Student: The target is the antibiotic biosynthesis monooxygenase domain protein from Leadbettera azotonutricia: MKPCSCLLYLFSMLIRYNTAITLIRKDYMVKVIATNYLNPDKAKDAEPIFRELIAATRKEKGCIEYRLFKKNGEPGVYVFIEEWESQPILDKHMASEHFTRLIPQIDKFKIKDMGVQILEEFK

The starting nanobody, numbered sequentially rather than by an antibody scheme, is: DVQLVESGGGLVQAGGSLRLSCAASGFTYRDFVSYWGRQAPGKGREWVSGISQDGSYAAYASSVKGRFTISRDNAKNTLYLQMNNLKPEDTALYYCVKMSLRRSRYTNILLFITYWGQGTQVTVSS

This is the structural model for those sequences.
Amino acid sequence: MKPCSCLLYLFSMLIRYNTAITLIRKDYMVKVIATNYLNPDKAKDAEPIFRELIAATRKEKGCIEYRLFKKNGEPGVYVFIEEWESQPILDKHMASEHFTRLIPQIDKFKIKDMGVQILEEFK
Amino acid sequence: DVQLVESGGGLVQAGGSLRLSCAASGFTYRDFVSYWGRQAPGKGREWVSGISQDGSYAAYASSVKGRFTISRDNAKNTLYLQMNNLKPEDTALYYCVKMSLRRSRYTNILLFITYWGQGTQVTVSS
């Protein structure tokens, strides 16, 4: 009998939270382009580190997309295309064990700082 | 530019405690994460503990979980590591790392920059 009352309360709370969460996620979902500039002569040695980072990152809650591309025509340039549910989720990723352990291992191969573009979807 | 200065290291007996500090100075546009690493003699660098900029998320290496606590005071731009129940295998040079963004003036591209401290020695005698 009372499952209707409990369900209505929970449903009302879920609707209120879902509406706020939906608006926040639609407004605050984070698309990231992260460009790594590596020494072309040593870039292949970085690839196992990238593979480990990708595998661990794809297991993170709130990771919607995490893919790495070689930029066509630019040896040593590797581009992450990422999507995260929110900025706090992206911040948690950057504080993760795998990110903080693995990214510094890439630093020895870099010829300049990683470029980061944080994008909002046009709708 | 950013400087990181660690302090609080020293000689301590096994079972003891130390509190490390990492004071950051200089301009940053936006900080993401800070972490502690350590390097024992003749060994590679080991990640110890990291904390997000707002302090809402912290993670620990399995070897220190339950004994070490990472924290930060953003008003003082300082990172801390409380180390309890220290063991001889905790002997190492402890260094802090900050990962930040800097704005490029002429593009919408942010630059991801990693800053390193010089480290503070922790020696745990048995």

Where do they meet?

Tutor: The binder's CDR1, CDR2 and framework cover a mostly helical stretch of the target, from Gln87 to Pro104, while CDR3 also runs alongside target Asp113 to Gln117. Every structure and every gain, loss or tie here is a computational estimate, not a measurement.

Student: Does I109N raise, lower or preserve binding?

Tutor: It is predicted to preserve it. Ile109 in CDR3 rests against target Gln117, while asparagine finds no lasting partner, so that contact seems dispensable. The starting sequence remains the working design.

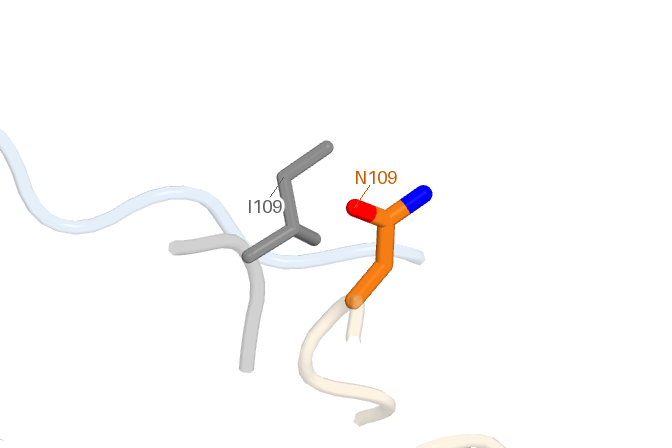
I109N, with the old side chain gray and the new one orange; target residues, otherwise blue, are too distant to be drawn. Dashes in these pictures mark polar contacts in a single prediction; a bond that most other predictions lack is treated as absent in the text.

Student: Would you keep or drop a mutant with V33Q and I113Y?

Tutor: Either way; predicted binding doesn't shift, so the working design stands. In CDR1, Val33 touches target Met94, Ala95 and Thr100, whereas the longer glutamine reaches Thr100 and Pro104. In CDR3, tyrosine only grazes target Asp113, which isoleucine lies against. Gains and losses may cancel.

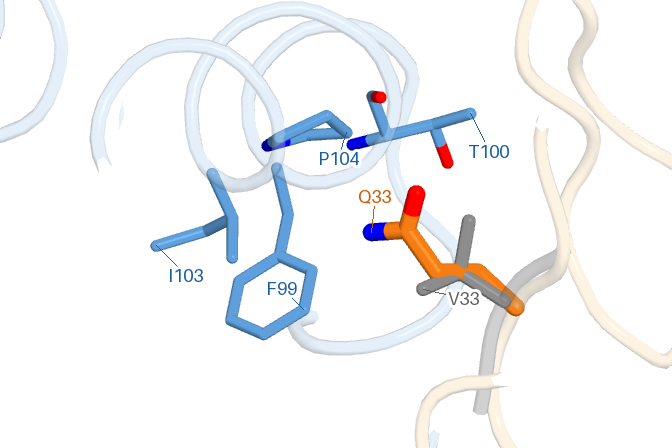
V33Q with target Phe99, Thr100, Ile103 and Pro104.

Student: What is the net effect of F32W with Y57G?

Tutor: No net effect is predicted, and neither is adopted. Tryptophan keeps the contact that CDR1's Phe32 makes with target Met94. Glycine gives up those of CDR2's Tyr57 with target Lys92 and Ala95, suggesting that this ring is not essential.

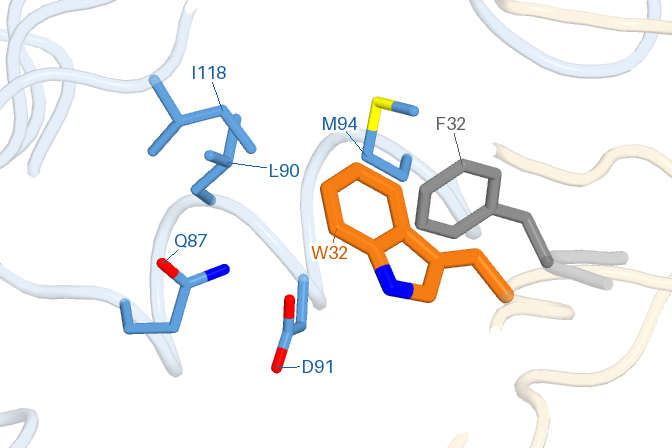
F32W with target Gln87, Leu90, Asp91, Met94 and Ile118.

Student: Which direction does binding move with R30I, Y35D and I51R?

Tutor: Sharply downward in the prediction, so we discard them. In the working design, CDR1's Arg30 meets target Gln87, and Tyr35 lies against target Thr100 and Pro104, hydrogen bonding to the Thr100 backbone. Ile51 in CDR2 has no stable contact. The mutant cannot be placed reliably; a charge replacing the Tyr35 ring is one possible cause among three.

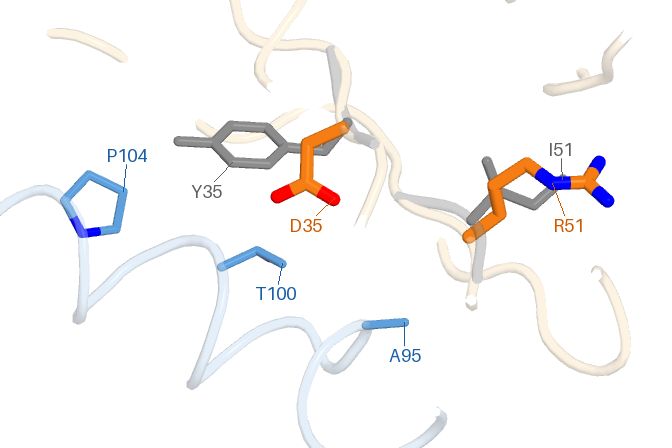
Y35D and I51R, overlaid on the earlier design's pose, with target Ala95, Thr100 and Pro104.

Student: What would you expect Y57D and L111V to do to binding strength?

Tutor: Probably nothing, by the prediction. Aspartate trades the tyrosine's contact with target Ala95 for a salt bridge to Lys92, and CDR3's Val111 sits closer to target Asp113 than leucine does. Exposed salt bridges often gain little over contact with water, which may apply here. We adopt neither.

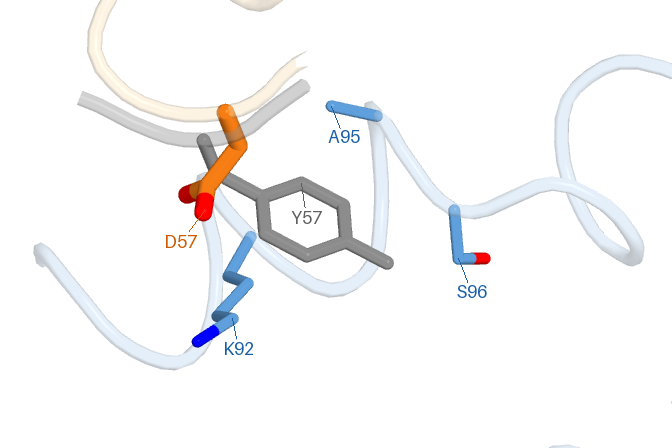
Y57D with target Lys92, Ala95 and Ser96.

Student: Do F32W and Y35E together raise, lower or preserve binding?

Tutor: They lower predicted binding greatly, leaving no trustworthy placement, and are dropped. Trp32 is tolerated in the earlier mutant, so suspicion falls on Glu35. A carboxylate is probably a poor substitute for a ring against target Thr100 and Pro104.

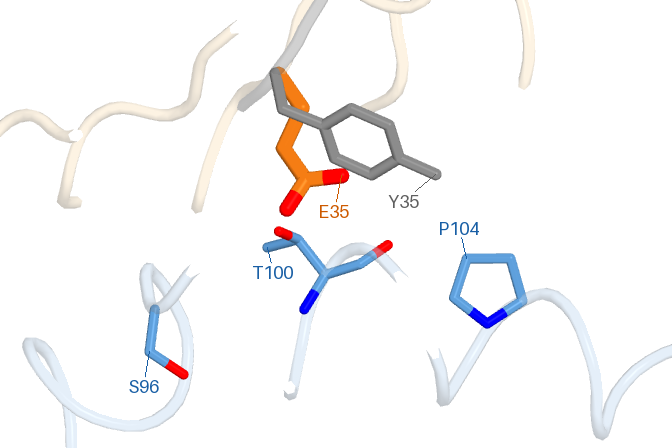
Y35E, overlaid on the earlier design's pose, with target Ser96, Thr100 and Pro104.

Student: Keep or drop L101T, L110I and F112Y?

Tutor: Drop them; predicted binding suffers. In the working design's CDR3, Leu101 and Leu110 touch target Val116, and Phe112 touches target Phe99 and Met114. Leu110 and Phe112 also pair backbone to backbone with Val116 and Met114. Added hydroxyls or altered branching might disturb this greasy patch, but the mutant's position is too uncertain to tell.

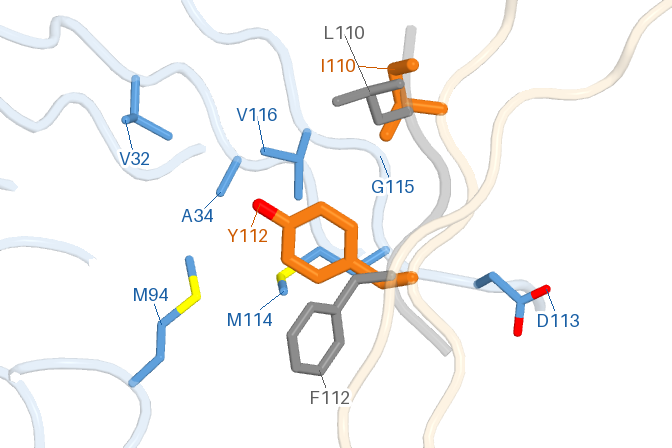
F112Y and L110I, overlaid on the earlier design's pose, with target Met94 and Asp113 through Val116.

Student: What is the net effect of R30K with L111I?

Tutor: None is predicted, so the working design stays. Lysine keeps the positive charge but only brushes target Gln87 and Asp91, loosening the arginine's Gln87 contact. Ile111 settles against target Asp113, like valine before it, without evident benefit.

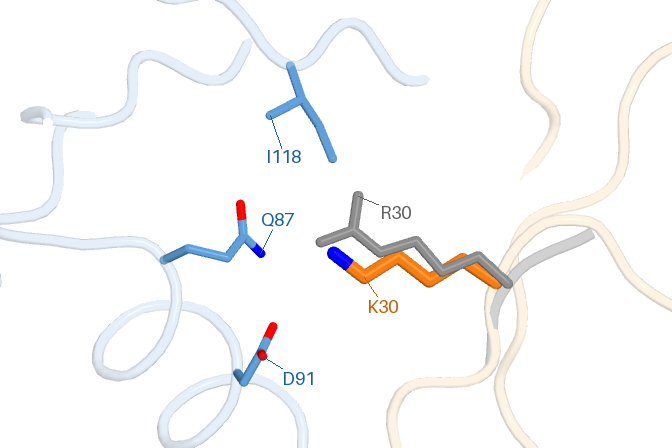
R30K with target Gln87, Asp91 and Ile118.

Student: Which way does binding move with R30H?

Tutor: Nowhere; the prediction stays flat, and Arg30 stays. The shorter, mostly neutral histidine also just skims target Gln87 and Asp91, so the arginine's Gln87 contact appears to matter little.

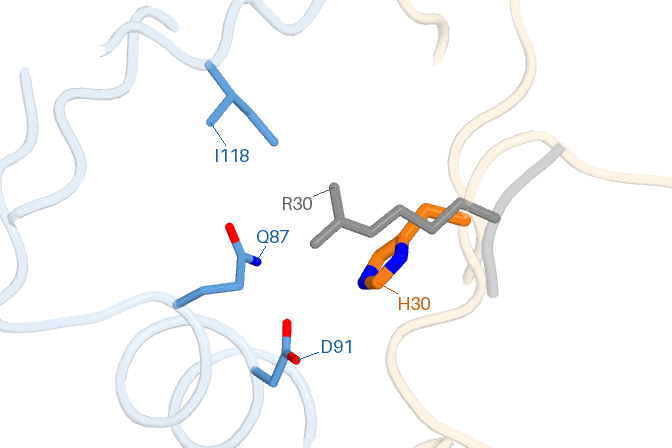
R30H with target Gln87, Asp91 and Ile118.

Student: What would you expect from V33A with I113L?

Tutor: Probably stronger binding, as predicted, and this becomes the working design. Alanine keeps only target Ala95 of the valine's three partners, leucine still meets target Asp113, and framework Trp47 gains target Arg101. A smaller residue may let the helix sit more comfortably, but neither mutation can be credited separately.

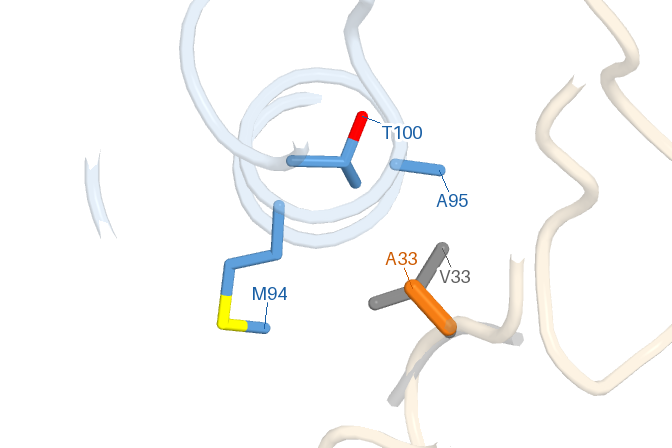
V33A with target Met94, Ala95 and Thr100.

Student: Do F32G, Y35A and T114S raise, lower or preserve binding?

Tutor: They are predicted to lower it, so we leave them. Glycine loses target Met94 and Phe99, both of which Phe32 now touches. Ala35 loses Pro104 and hardly reaches Thr100. CDR3's Ser114, like the threonine, makes only glancing contacts. Removing two rings probably leaves too much surface uncovered, despite a new hydrogen bond from framework Trp116 to target Asp107.

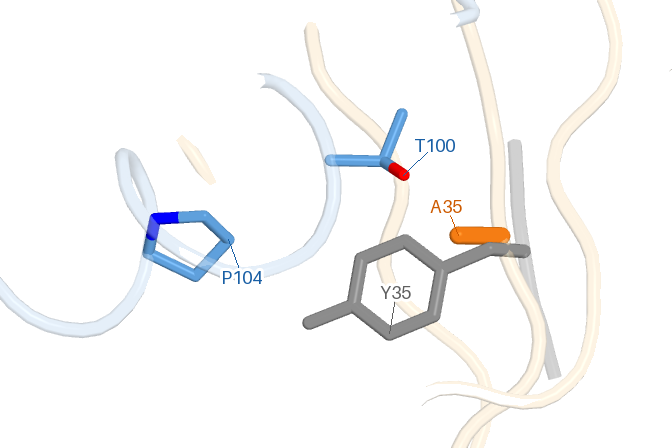
Y35A with target Thr100 and Pro104.

Student: Keep or drop F32Y, S52D and Y57F?

Tutor: Either way; modelled binding holds level, and we carry none forward. Tyr32 keeps target Met94 and exchanges Phe99 for Asp91. In CDR2, Asp52 grazes target Ala95 as serine does, while Phe57 loses Lys92 and loosens from Ala95. Position 57 again looks forgiving.

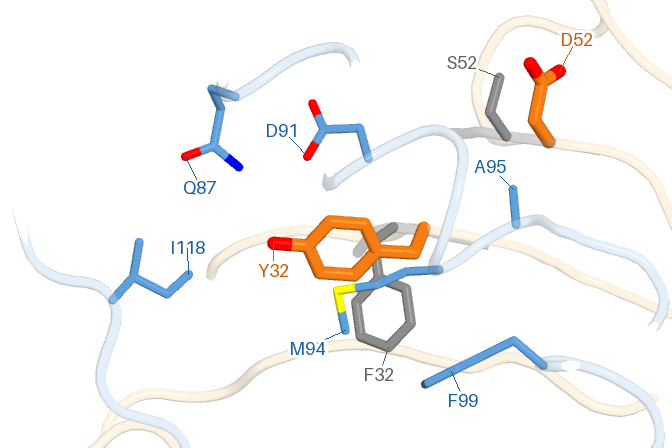
F32Y and S52D with target Asp91, Met94, Ala95 and Phe99.

Student: What is the net effect of F32P, A33G and F112V?

Tutor: A predicted net loss, so they are rejected. Pro32 retains only target Met94, and Gly33 slackens against Ala95. Val112 keeps its backbone bond and contact with target Met114, but misses Phe99 and Ile103, which the phenylalanine now reaches. That lost coverage may be costly, though proline and glycine could also distort CDR1.

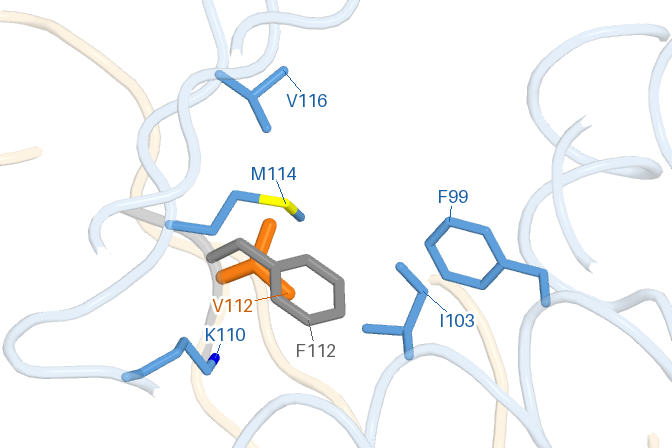
F112V with target Phe99, Ile103, Met114 and Val116.

Student: Which direction does binding go with Y35W and L113F?

Tutor: Downward in the prediction, and both are dropped. Trp35 still meets target Thr100 and Pro104, and Phe113 still meets target Asp113. Nearby, binder Ile109 loses target Gly115, and Phe112 exchanges target Ile103 for Met94. Extra bulk may nudge CDR3 aside, but the contacts don't settle the cause.

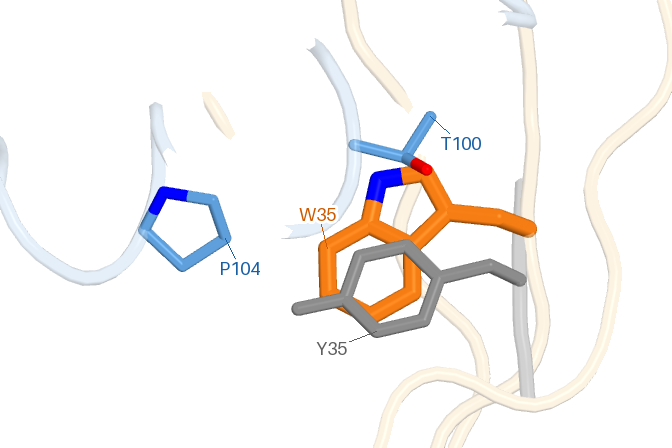
Y35W with target Thr100 and Pro104.

Student: What would you expect F32V to do?

Tutor: Probably strengthen binding considerably; the predicted gain is large, making this the working design. Valine keeps target Met94 and gives up Phe99, while binder Trp47 loses some contact with target Thr100. Those losses don't explain the gain. Perhaps a compact, branched side chain suits Met94 better than an aromatic ring, without the backbone effects of glycine or proline.

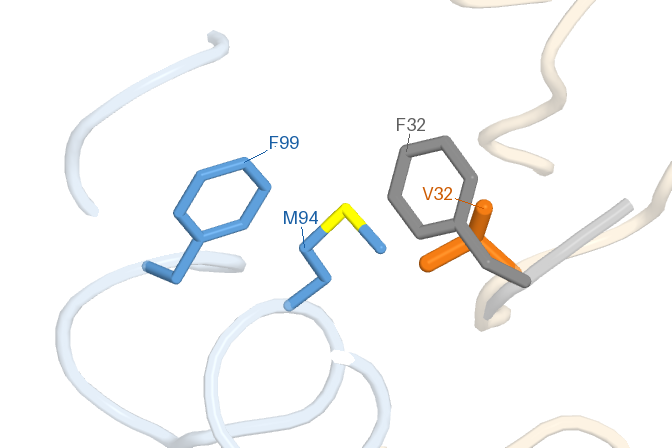
F32V with target Met94 and Phe99.

Student: Do Q53S, N108G and T114E raise, lower or preserve binding?

Tutor: They raise predicted binding, and we keep all three. Position 53 in CDR2 and position 108 in CDR3 have no lasting target contact before or after. Glu114 gains contact with target Pro104 but puts its negative charge near Asp107, which the threonine only skims. The new contact or a change in loop flexibility might help; this mutant cannot separate them.

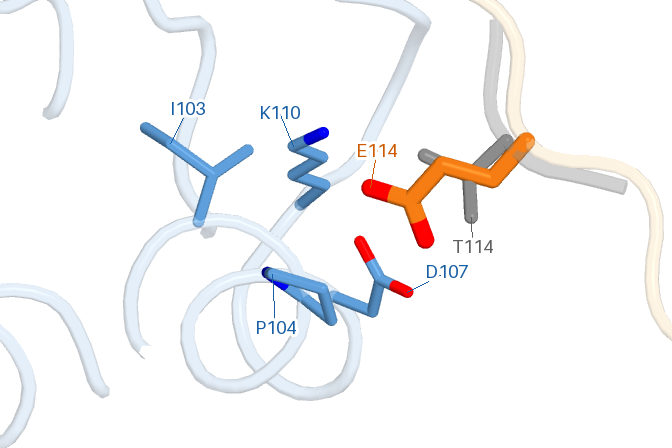
T114E with target Ile103, Pro104, Asp107 and Lys110.

Student: Which design is best overall?

Tutor: That one, with F32V, V33A, Q53S, N108G, I113L and T114E. It is predicted to bind far better than the start, with a confidently modelled interface: DVQLVESGGGLVQAGGSLRLSCAASGFTYRDVASYWGRQAPGKGREWVSGISSDGSYAAYASSVKGRFTISRDNAKNTLYLQMNNLKPEDTALYYCVKMSLRRSRYTGILLFLEYWGQGTQVTVSS

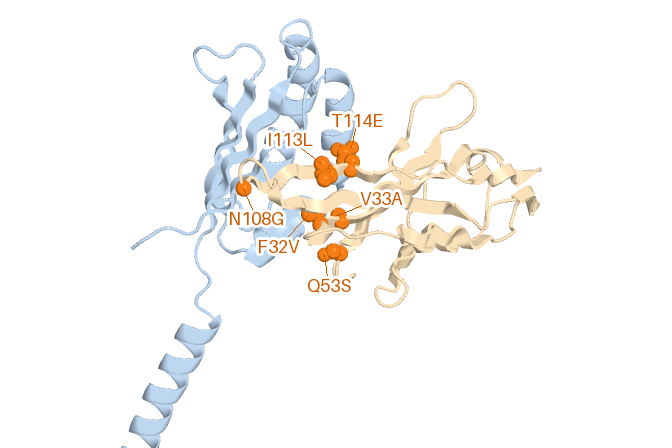
The final complex, with the target pale blue, the binder pale orange and side chains differing from the start as orange spheres.

Student: So what does this target want from a binder?

Tutor: The predictions favor small hydrophobic side chains facing target Met94 and Ala95: valine at binder position 32, the clearest single gain, and alanine at 33, which arrives with Leu113. They favor Tyr35 against target Thr100 and Pro104, with Trp47 alongside. In CDR3, they favor retaining the backbone pairing with target Met114 and Val116, hydrophobic Leu101 and Leu110 against Val116, and Phe112 spanning Phe99, Ile103 and Met114.

Binder positions 30, 57, 109 and 111 tolerate some variety, although Arg30 ends up in a salt bridge with target Asp91. Avoid replacing Tyr35, especially with an acid, and be wary of changing Phe112 or putting glycine or proline at 32. Those warnings all come from combined mutations, so the blame remains an inference.